# Mutating an antibody Fv against the advillin headpiece

The headpiece (HP) domain of rat advillin poses a problem of mixed chemistry. Its short helices display hydrophobic side chains among glutamates, lysines and exposed backbone groups, so a binder has to cover the greasy surface without leaving the polar atoms unpaired.

Target sequence: ESGPKYYPVEVLLKSQDQELPEDVDPTKKENYLSERDFVSVFGITRGQFVSLPGWKQLQLKKEAGLF

Starting Fv: VH: EVQLVESGGGLVQPGGSLRLSCAASGFFFRVHKMNWVRQAPGKGLEWVGEIGGKGGGGTTHYAESVKGRFTISRDDSKNSLYLQMNSLKTEDTAVYYCARFGFVVPVGPDNIFAKAPWGQGTTVTVSS VL: DIVMTQTPLSLSVTPGQPASISCKSSQSLLYEHGQYKLNWVLQKPGQSPQRLIYEASNRASGVPDRFSGSGSGTDFTLKISRVEAEDVGVYYCMQDLGLVTFGQGTKLEIK

The two are predicted to dock like this:
Amino acid sequence: ESGPKYYPVEVLLKSQDQELPEDVDPTKKENYLSERDFVSVFGITRGQFVSLPGWKQLQLKKEAGLF
Amino acid sequence: EVQLVESGGGLVQPGGSLRLSCAASGFFFRVHKMNWVRQAPGKGLEWVGEIGGKGGGGTTHYAESVKGRFTISRDDSKNSLYLQMNSLKTEDTAVYYCARFGFVVPVGPDNIFAKAPWGQGTTVTVSS
Amino acid sequence: DIVMTQTPLSLSVTPGQPASISCKSSQSLLYEHGQYKLNWVLQKPGQSPQRLIYEASNRASGVPDRFSGSGSGTDFTLKISRVEAEDVGVYYCMQDLGLVTFGQGTKLEIK
């Protein structure tokens, strides 16, 4: 119950004013991906992703449709 | 492991039609832009077209040489990319590859997209 | 469309010697934050193409460090510091700033 809350990628692809859950921060949708889904989308682990410069993180999120 | 496998190639007469498929696995297909690239015998690589992932609204673009004759589509529930080829010409004879070029980053030892694999190709021969 | 021009179109190299391939684009390939959307692709005989270099200078996973890419703007170079027999094939530059286009290819042979 205290673990991270995860959503399917399909849910996170929705816009804020559509069916996006209210507890999702739309500027940090990647935080709601399981580790498996994260790698399937971005090709790298969450740890590798957070080591990237902020502008690169944003670029990748936009490419995936998660920003 | 990321894999792309093309199928559906064959021999077809000029003016005919053919549909190619590309089966994708090992990644979340829906968010990725996909490309078709072809190579005529003894020639270089020629981009055929692309289809955007979910973030790109599924928008398609085509090389001028195929516009109006070829249609790219995708079925995200089947992790599949398609190329419908109509009004085929002898110039369309080629090996057709599907490819994914995005999401390449310079971190860690291995990114599952770092090798950016192409499929093995499927051969289309347009001949009388 | 962005036109990509490679020189030379063929290259015959003694094993162990360096090789250099030039690629020029009809317009700047600069994207955001100093990224150049220039790739080098190798197609070995009988195989599918494989990416060697992305964003002008980054080696793809598993690519030996004898391969290096450089350049900016419209002028890009692939260098092989010591050519080996396994390096034979056709090298293409490819831009993905706009709709993808390829150079004509450079055939590398061992003499």

Every structure here, and every verdict on whether binding strengthens, weakens or holds, is computed rather than measured. Numbering is sequential along each chain, without an antibody scheme. Each step mutates the best design so far, called the reference, and is compared with it.

## Step 1: heavy-chain Phe28→Leu, Arg30→Ile, Gly56→His and Ile112→Leu

Should the binder carry these four mutations, its affinity is predicted to rise. Leu28 keeps the phenylalanine's contacts with target Val9, Ser40 and Val41 and adds Asp37. Ile30 trades a salt bridge to target Glu10 for packing against Glu10 and Leu13. His56 hydrogen-bonds to the target backbone at Lys62 and Glu63, where glycine has no lasting contact, while Leu112 holds target Gly43 but releases Val39.

Pairing backbone groups near a helix end plausibly helps, although no mutation is tested alone. All four carry forward.

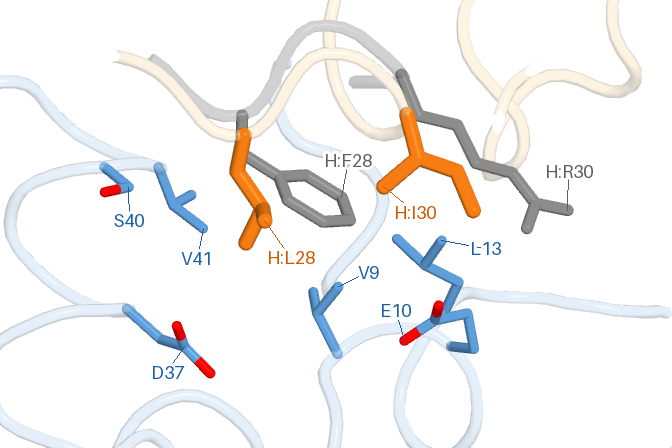
Heavy-chain Phe28→Leu and Arg30→Ile, old side chains gray and new ones orange, with target Val9, Glu10, Leu13, Asp37, Ser40 and Val41 in blue. These views use one predicted model apiece and draw its polar contacts as dashes; the text follows the consensus of the predictions, so the two can differ.

## Step 2: heavy-chain Val31→Met, His32→Trp, Lys54→Trp and Val105→Leu

This set is likely to be very detrimental to binding. In the reference, Val31 rests on target Val41 and Ala64, His32 bonds to the backbone of Ser40 and Val41, Lys54 lies against Leu13, and Val105 covers Ile44, Leu52 and Leu60. Every replacement is larger, so crowding is possible, but the mutant cannot be placed reliably enough to tell. The reference stands.

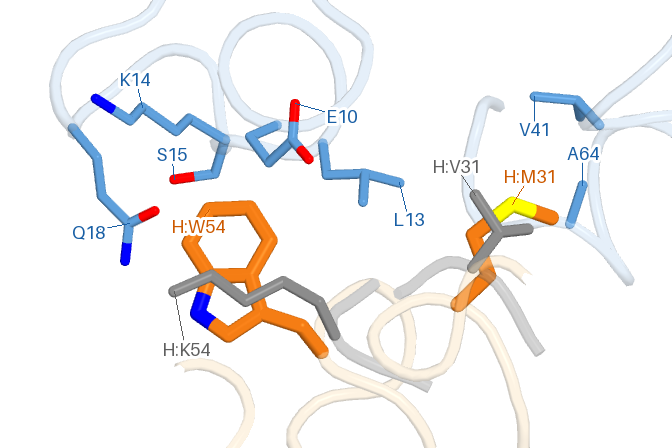
Heavy-chain Val31→Met and Lys54→Trp, with target residues including Leu13, Val41 and Ala64.

## Step 3: heavy-chain Gly55→Ala and His56→Tyr

With Gly55→Ala and His56→Tyr introduced, predicted affinity holds steady. Ala55 turns glancing contacts with target Leu13 and Gly65 into packing, and its backbone bonds to Ser15. Tyr56 reaches target Lys14 and keeps the bond to Lys62, but loses the one to Glu63. The salt bridge from light-chain Glu55 to target Lys56 also goes, so gains and losses may cancel. Neither mutation is kept.

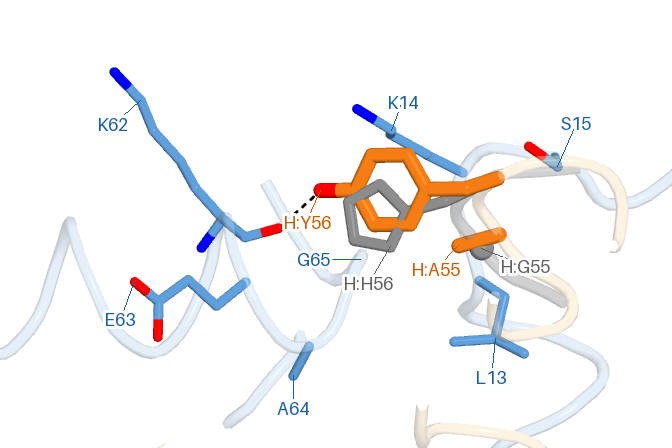
Heavy-chain Gly55→Ala and His56→Tyr, with target Leu13 to Ser15 and Lys62 to Gly65.

## Step 4: heavy-chain Gly55→Ala and His56→Lys

For Gly55→Ala with His56→Lys, the computed verdict is no appreciable effect. Ala55 now packs only against target Gly65, and the new lysine bonds to the backbone of target Lys62 but not Glu63. Histidine, tyrosine and lysine can all donate a hydrogen bond, which may explain the tolerance. The reference is unchanged.

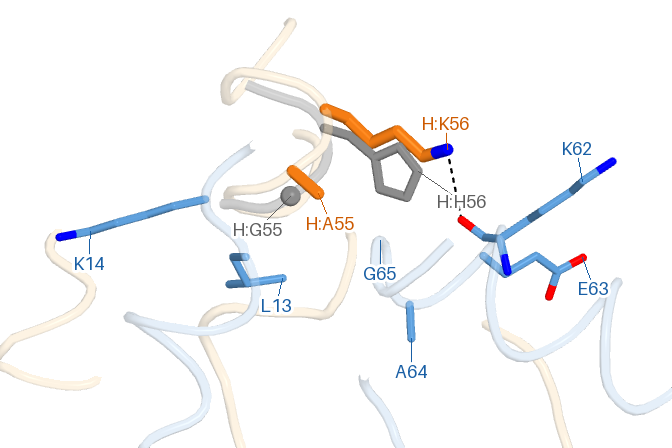
Heavy-chain Gly55→Ala and His56→Lys, with target Leu13, Lys14 and Lys62 to Gly65.

## Step 5: heavy-chain Leu28→Phe and His32→Gln, light-chain Lys37→Leu and Asp96→Asn

The modelled interface after these mutations is about as stable as before. Phe28 reproduces the leucine's contacts, and Gln32 bonds to the backbone of target Val41 while giving up Ser40. Neither light-chain position engages the target steadily, before or after. Heavy-chain Arg100 gains a salt bridge to target Glu63 without net benefit, and the set is dropped.

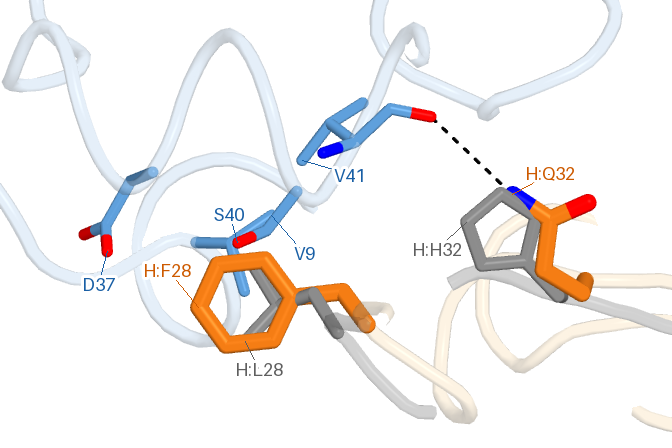
Heavy-chain Leu28→Phe and His32→Gln, with target Val9, Asp37, Ser40 and Val41.

## Step 6: heavy-chain Asn111→Ser, light-chain Ala60→Asp

Should the binder carry Asn111→Ser and Ala60→Asp, its affinity is expected to stay level. Ser111 exchanges packing on target Ile44 for a hydrogen bond to the Gly43 backbone, while light-chain position 60 remains out of steady contact. Elsewhere, heavy-chain Val104 gains a backbone bond to target Lys56 as Leu28 loses its own to Ser40. Nothing carries forward.

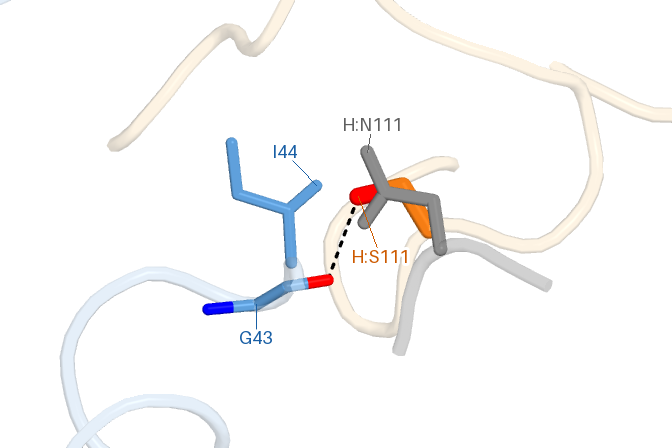
Heavy-chain Asn111→Ser, with target Gly43 and Ile44.

## Step 7: heavy-chain Asp110→Gly, light-chain Lys37→Leu

Together, Asp110→Gly and Lys37→Leu are predicted to be slightly beneficial. Their own contacts do not explain it: position 110 only grazes target Gly43 either way, and position 37 has no lasting partner. Glycine might let CDR-H3 settle differently, as heavy-chain Phe103 gains packing on target Gln59 and a backbone bond to Glu63 while leaving Phe42. Both mutations enter the reference.

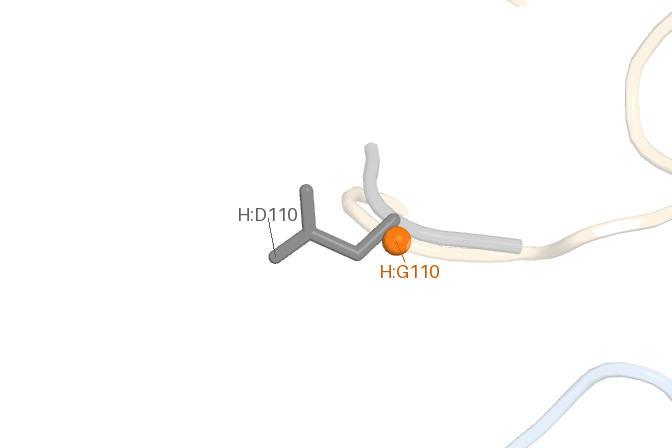
Heavy-chain Asp110→Gly, with no target residue near enough to draw.

## Step 8: heavy-chain Val105→Trp and Phe113→Tyr

With Val105→Trp and Phe113→Tyr in place, computed affinity is essentially unchanged. Trp105 leaves the target's Ile44, Leu52 and Leu60 patch for Phe42, and its backbone bonds to Lys56. Tyr113 preserves the ring's packing on target Phe42 and Gly43 and adds a hydrogen bond to the Ser40 backbone. Contacts lost between CDR-H1 and target Ser40 and Val41 may offset these gains. The pair is not retained.

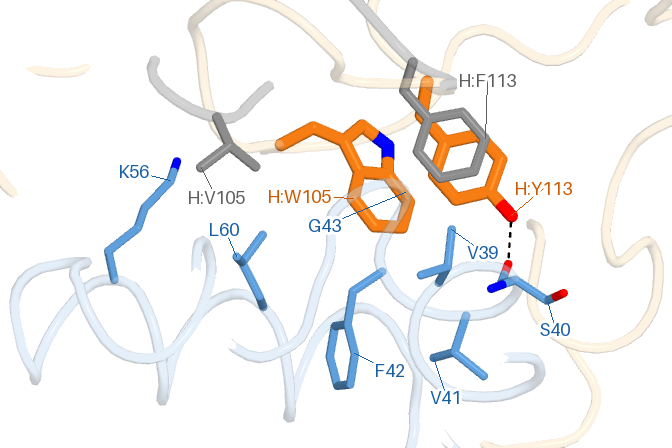
Heavy-chain Val105→Trp and Phe113→Tyr, with target Val39 to Gly43, Lys56 and Leu60.

## Step 9: heavy-chain Arg100→Val and Phe103→Lys

The prediction for Arg100→Val with Phe103→Lys is unfavorable. Val100 loses the arginine's marginal contact with target Glu63. Lys103 keeps its backbone bond to that glutamate but lacks the ring's packing on Gln59 and Glu63. Removing an arginine near an acid could be costly, though this step cannot separate the two mutations. The reference stays.

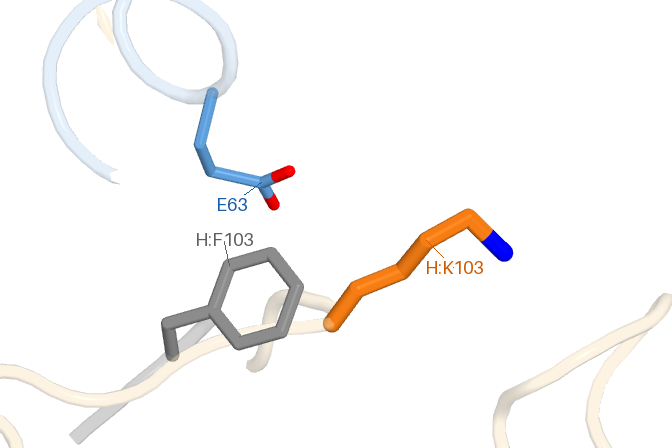
Heavy-chain Phe103→Lys with target Glu63, the old binder superimposed on the new pose.

## Step 10: heavy-chain Ile30→Arg and Phe113→Thr

After Ile30→Arg and Phe113→Thr, the modelled interface is far less stable. Arg30 recovers its salt bridge to target Glu10 but abandons Leu13, and Thr113 loses the ring's hold on Phe42 and Gly43. A surface ion pair, competing with water, probably cannot repay that much lost packing. Both mutations are discarded.

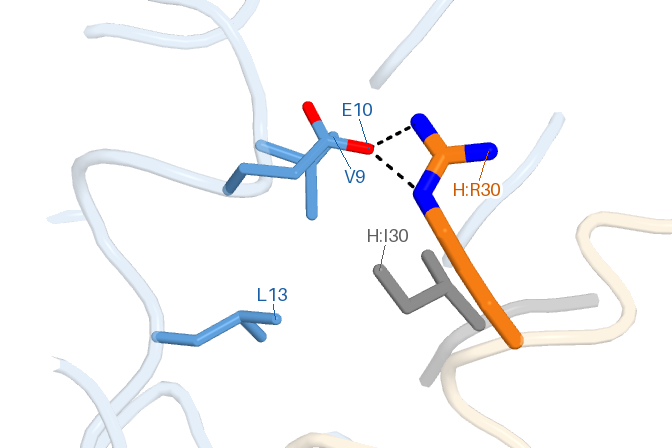
Heavy-chain Ile30→Arg, with target Val9, Glu10 and Leu13.

## Step 11: heavy-chain Phe103→Lys and Val107→Gln

If the binder carries Phe103→Lys and Val107→Gln, its affinity is expected to rise. Local contacts offer little explanation: Lys103 again keeps only its backbone bond to target Glu63, and Gln107 gives up packing on Gln48 to brush Ile44 and Leu52. Lysine may complement the glutamate's charge, and glutamine may suit an exposed position.

Since step 9 also contains Lys103, the contrast points to a cost from Arg100→Val, a benefit from Val107→Gln, or both. Lys103 and Gln107 join the reference.

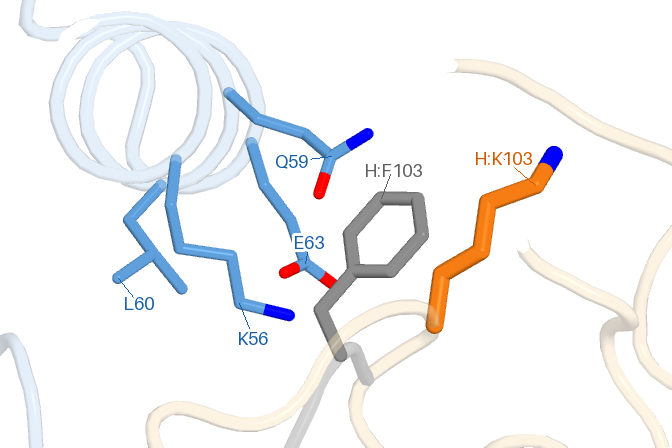
Heavy-chain Phe103→Lys, with target Lys56, Gln59, Leu60 and Glu63.

## Step 12: heavy-chain Leu28→Phe, His32→Gln, Lys103→Val and Gly110→Asp

This combination is predicted to harm binding severely. Yet Phe28 adds packing on target Val41 and a backbone bond to Ser40, Gln32 shifts its hydrogen bond from Ser40 to Val41, Val103 meets Leu60 and Glu63, and Asp110 bonds to Gln48. These contacts do not explain the fall. Lost packing at heavy-chain Ile30 and Val31, or a more negative CDR-H3, might contribute. The reference is retained.

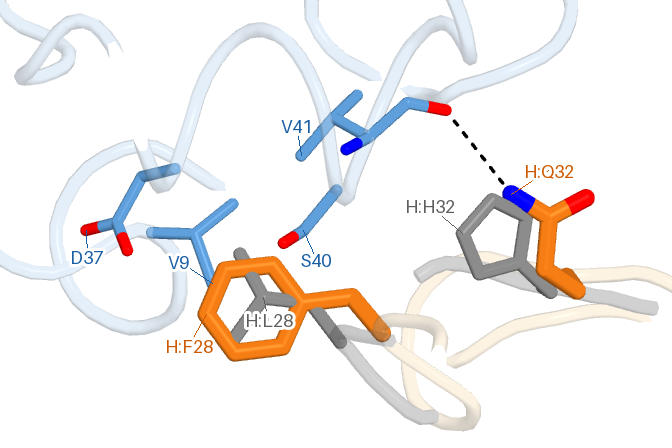
Heavy-chain Leu28→Phe and His32→Gln, with target Val9, Asp37, Ser40 and Val41.

## Step 13: heavy-chain Lys103→Val, Pro106→Asp and Gln107→Val, light-chain Asp96→Asn

With these mutations introduced, predicted affinity falls. Val103 gains packing on target Gln59, Leu60 and Glu63, and Val107 on Ile44 and Gln48, while light-chain position 96 remains uninvolved. Asp106, however, loses the proline's contact with target Ile44 and Leu60. A carboxylate suits that hydrophobic patch poorly, which may be part of the cost. None is kept.

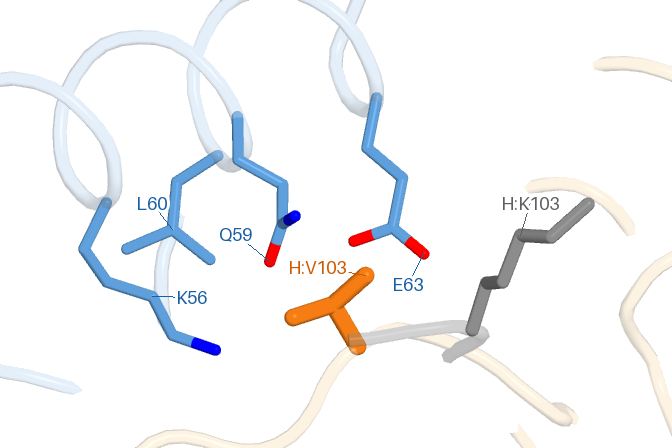
Heavy-chain Lys103→Val, with target Lys56, Gln59, Leu60 and Glu63.

## Step 14: heavy-chain His56→Asn and Phe113→Ile

The computed effect of His56→Asn with Phe113→Ile is unfavorable. Asn56 still bonds to the backbone of target Glu63, but loses the bond to Lys62 and the packing on Glu63 and Gly65. Ile113 touches target Gly43 alone, whereas phenylalanine also covers Ser40 and Phe42. Either smaller side chain may simply fall short, and the reference stands.

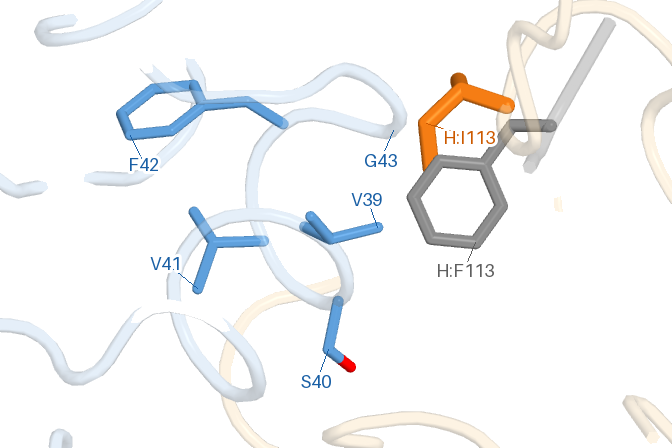
Heavy-chain Phe113→Ile, with target Val39 to Gly43.

## Step 15: heavy-chain His32→Gln, Lys103→His, Pro106→Asn and Asn111→Ser

The interface after this set is predicted to be less stable. His103 adds packing on target Gln59, Leu60 and Glu63, and Gln32 bonds to the backbone of Val41 instead of Ser40. Meanwhile Asn106 lets go of target Ile44 and Leu60, and Ser111 merely skims Gly43 and Ile44. Uncovering the Ile44 region is a plausible cause, though not an isolated one. The set is dropped.

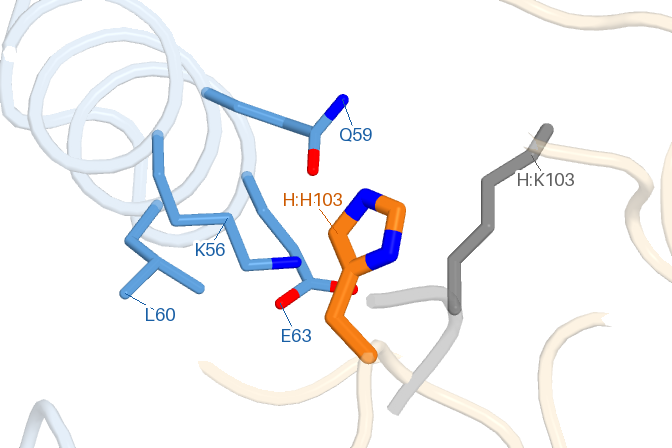
Heavy-chain Lys103→His, with target Lys56, Gln59, Leu60 and Glu63.

## The resulting design and what the target wants

The best design comes from step 11 and is predicted to bind far better than the start. It carries heavy-chain Phe28→Leu, Arg30→Ile, Gly56→His, Phe103→Lys, Val107→Gln, Asp110→Gly and Ile112→Leu, plus light-chain Lys37→Leu.

Final Fv: VH: EVQLVESGGGLVQPGGSLRLSCAASGFLFIVHKMNWVRQAPGKGLEWVGEIGGKGHGGTTHYAESVKGRFTISRDDSKNSLYLQMNSLKTEDTAVYYCARFGKVVPQGPGNLFAKAPWGQGTTVTVSS VL: DIVMTQTPLSLSVTPGQPASISCKSSQSLLYEHGQYLLNWVLQKPGQSPQRLIYEASNRASGVPDRFSGSGSGTDFTLKISRVEAEDVGVYYCMQDLGLVTFGQGTKLEIK

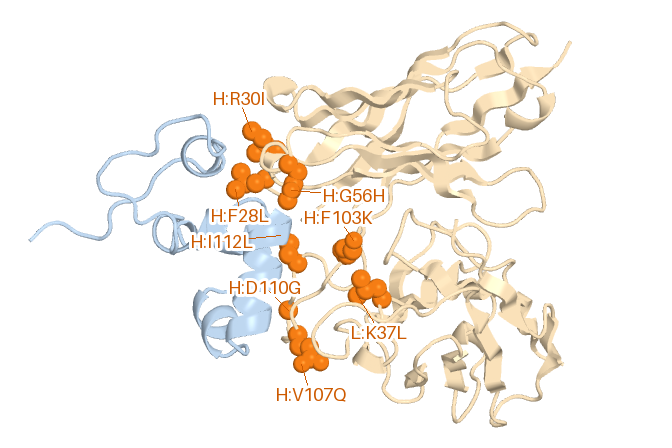
The final complex, with the target pale blue, the binder pale orange and side chains that differ from the start as orange spheres.

Because the mutations come in groups, each preference is an inference. On the heavy chain, the predictions favor aliphatic residues at 28, 30 and 31 over the target surface around Val9, Leu13 and Val41, and histidines at 32 and 56 to pair with target backbone, with other donors sometimes tolerated. In CDR-H3 they favor proline at 106 on target Ile44 and Leu60, an aromatic ring at 113 on Phe42 and Gly43, and Lys103 together with Gln107. Backbone bonds from 103 to target Glu63 and from 112 to Gly43 survive changes of side chain.

On the light chain, His33 and Gln35 cover target Trp55, Glu32 and Gln35 bond to Gln59, and Glu55 pairs with Lys56, although none of these positions is varied.

The predictions argue against enlarging heavy-chain 31, 32, 54 and 105 together, placing a polar residue at 106, removing the ring at 113, and possibly losing Arg100. Extra contacts alone are a poor guide, since several designs gain them and are still predicted to bind less well.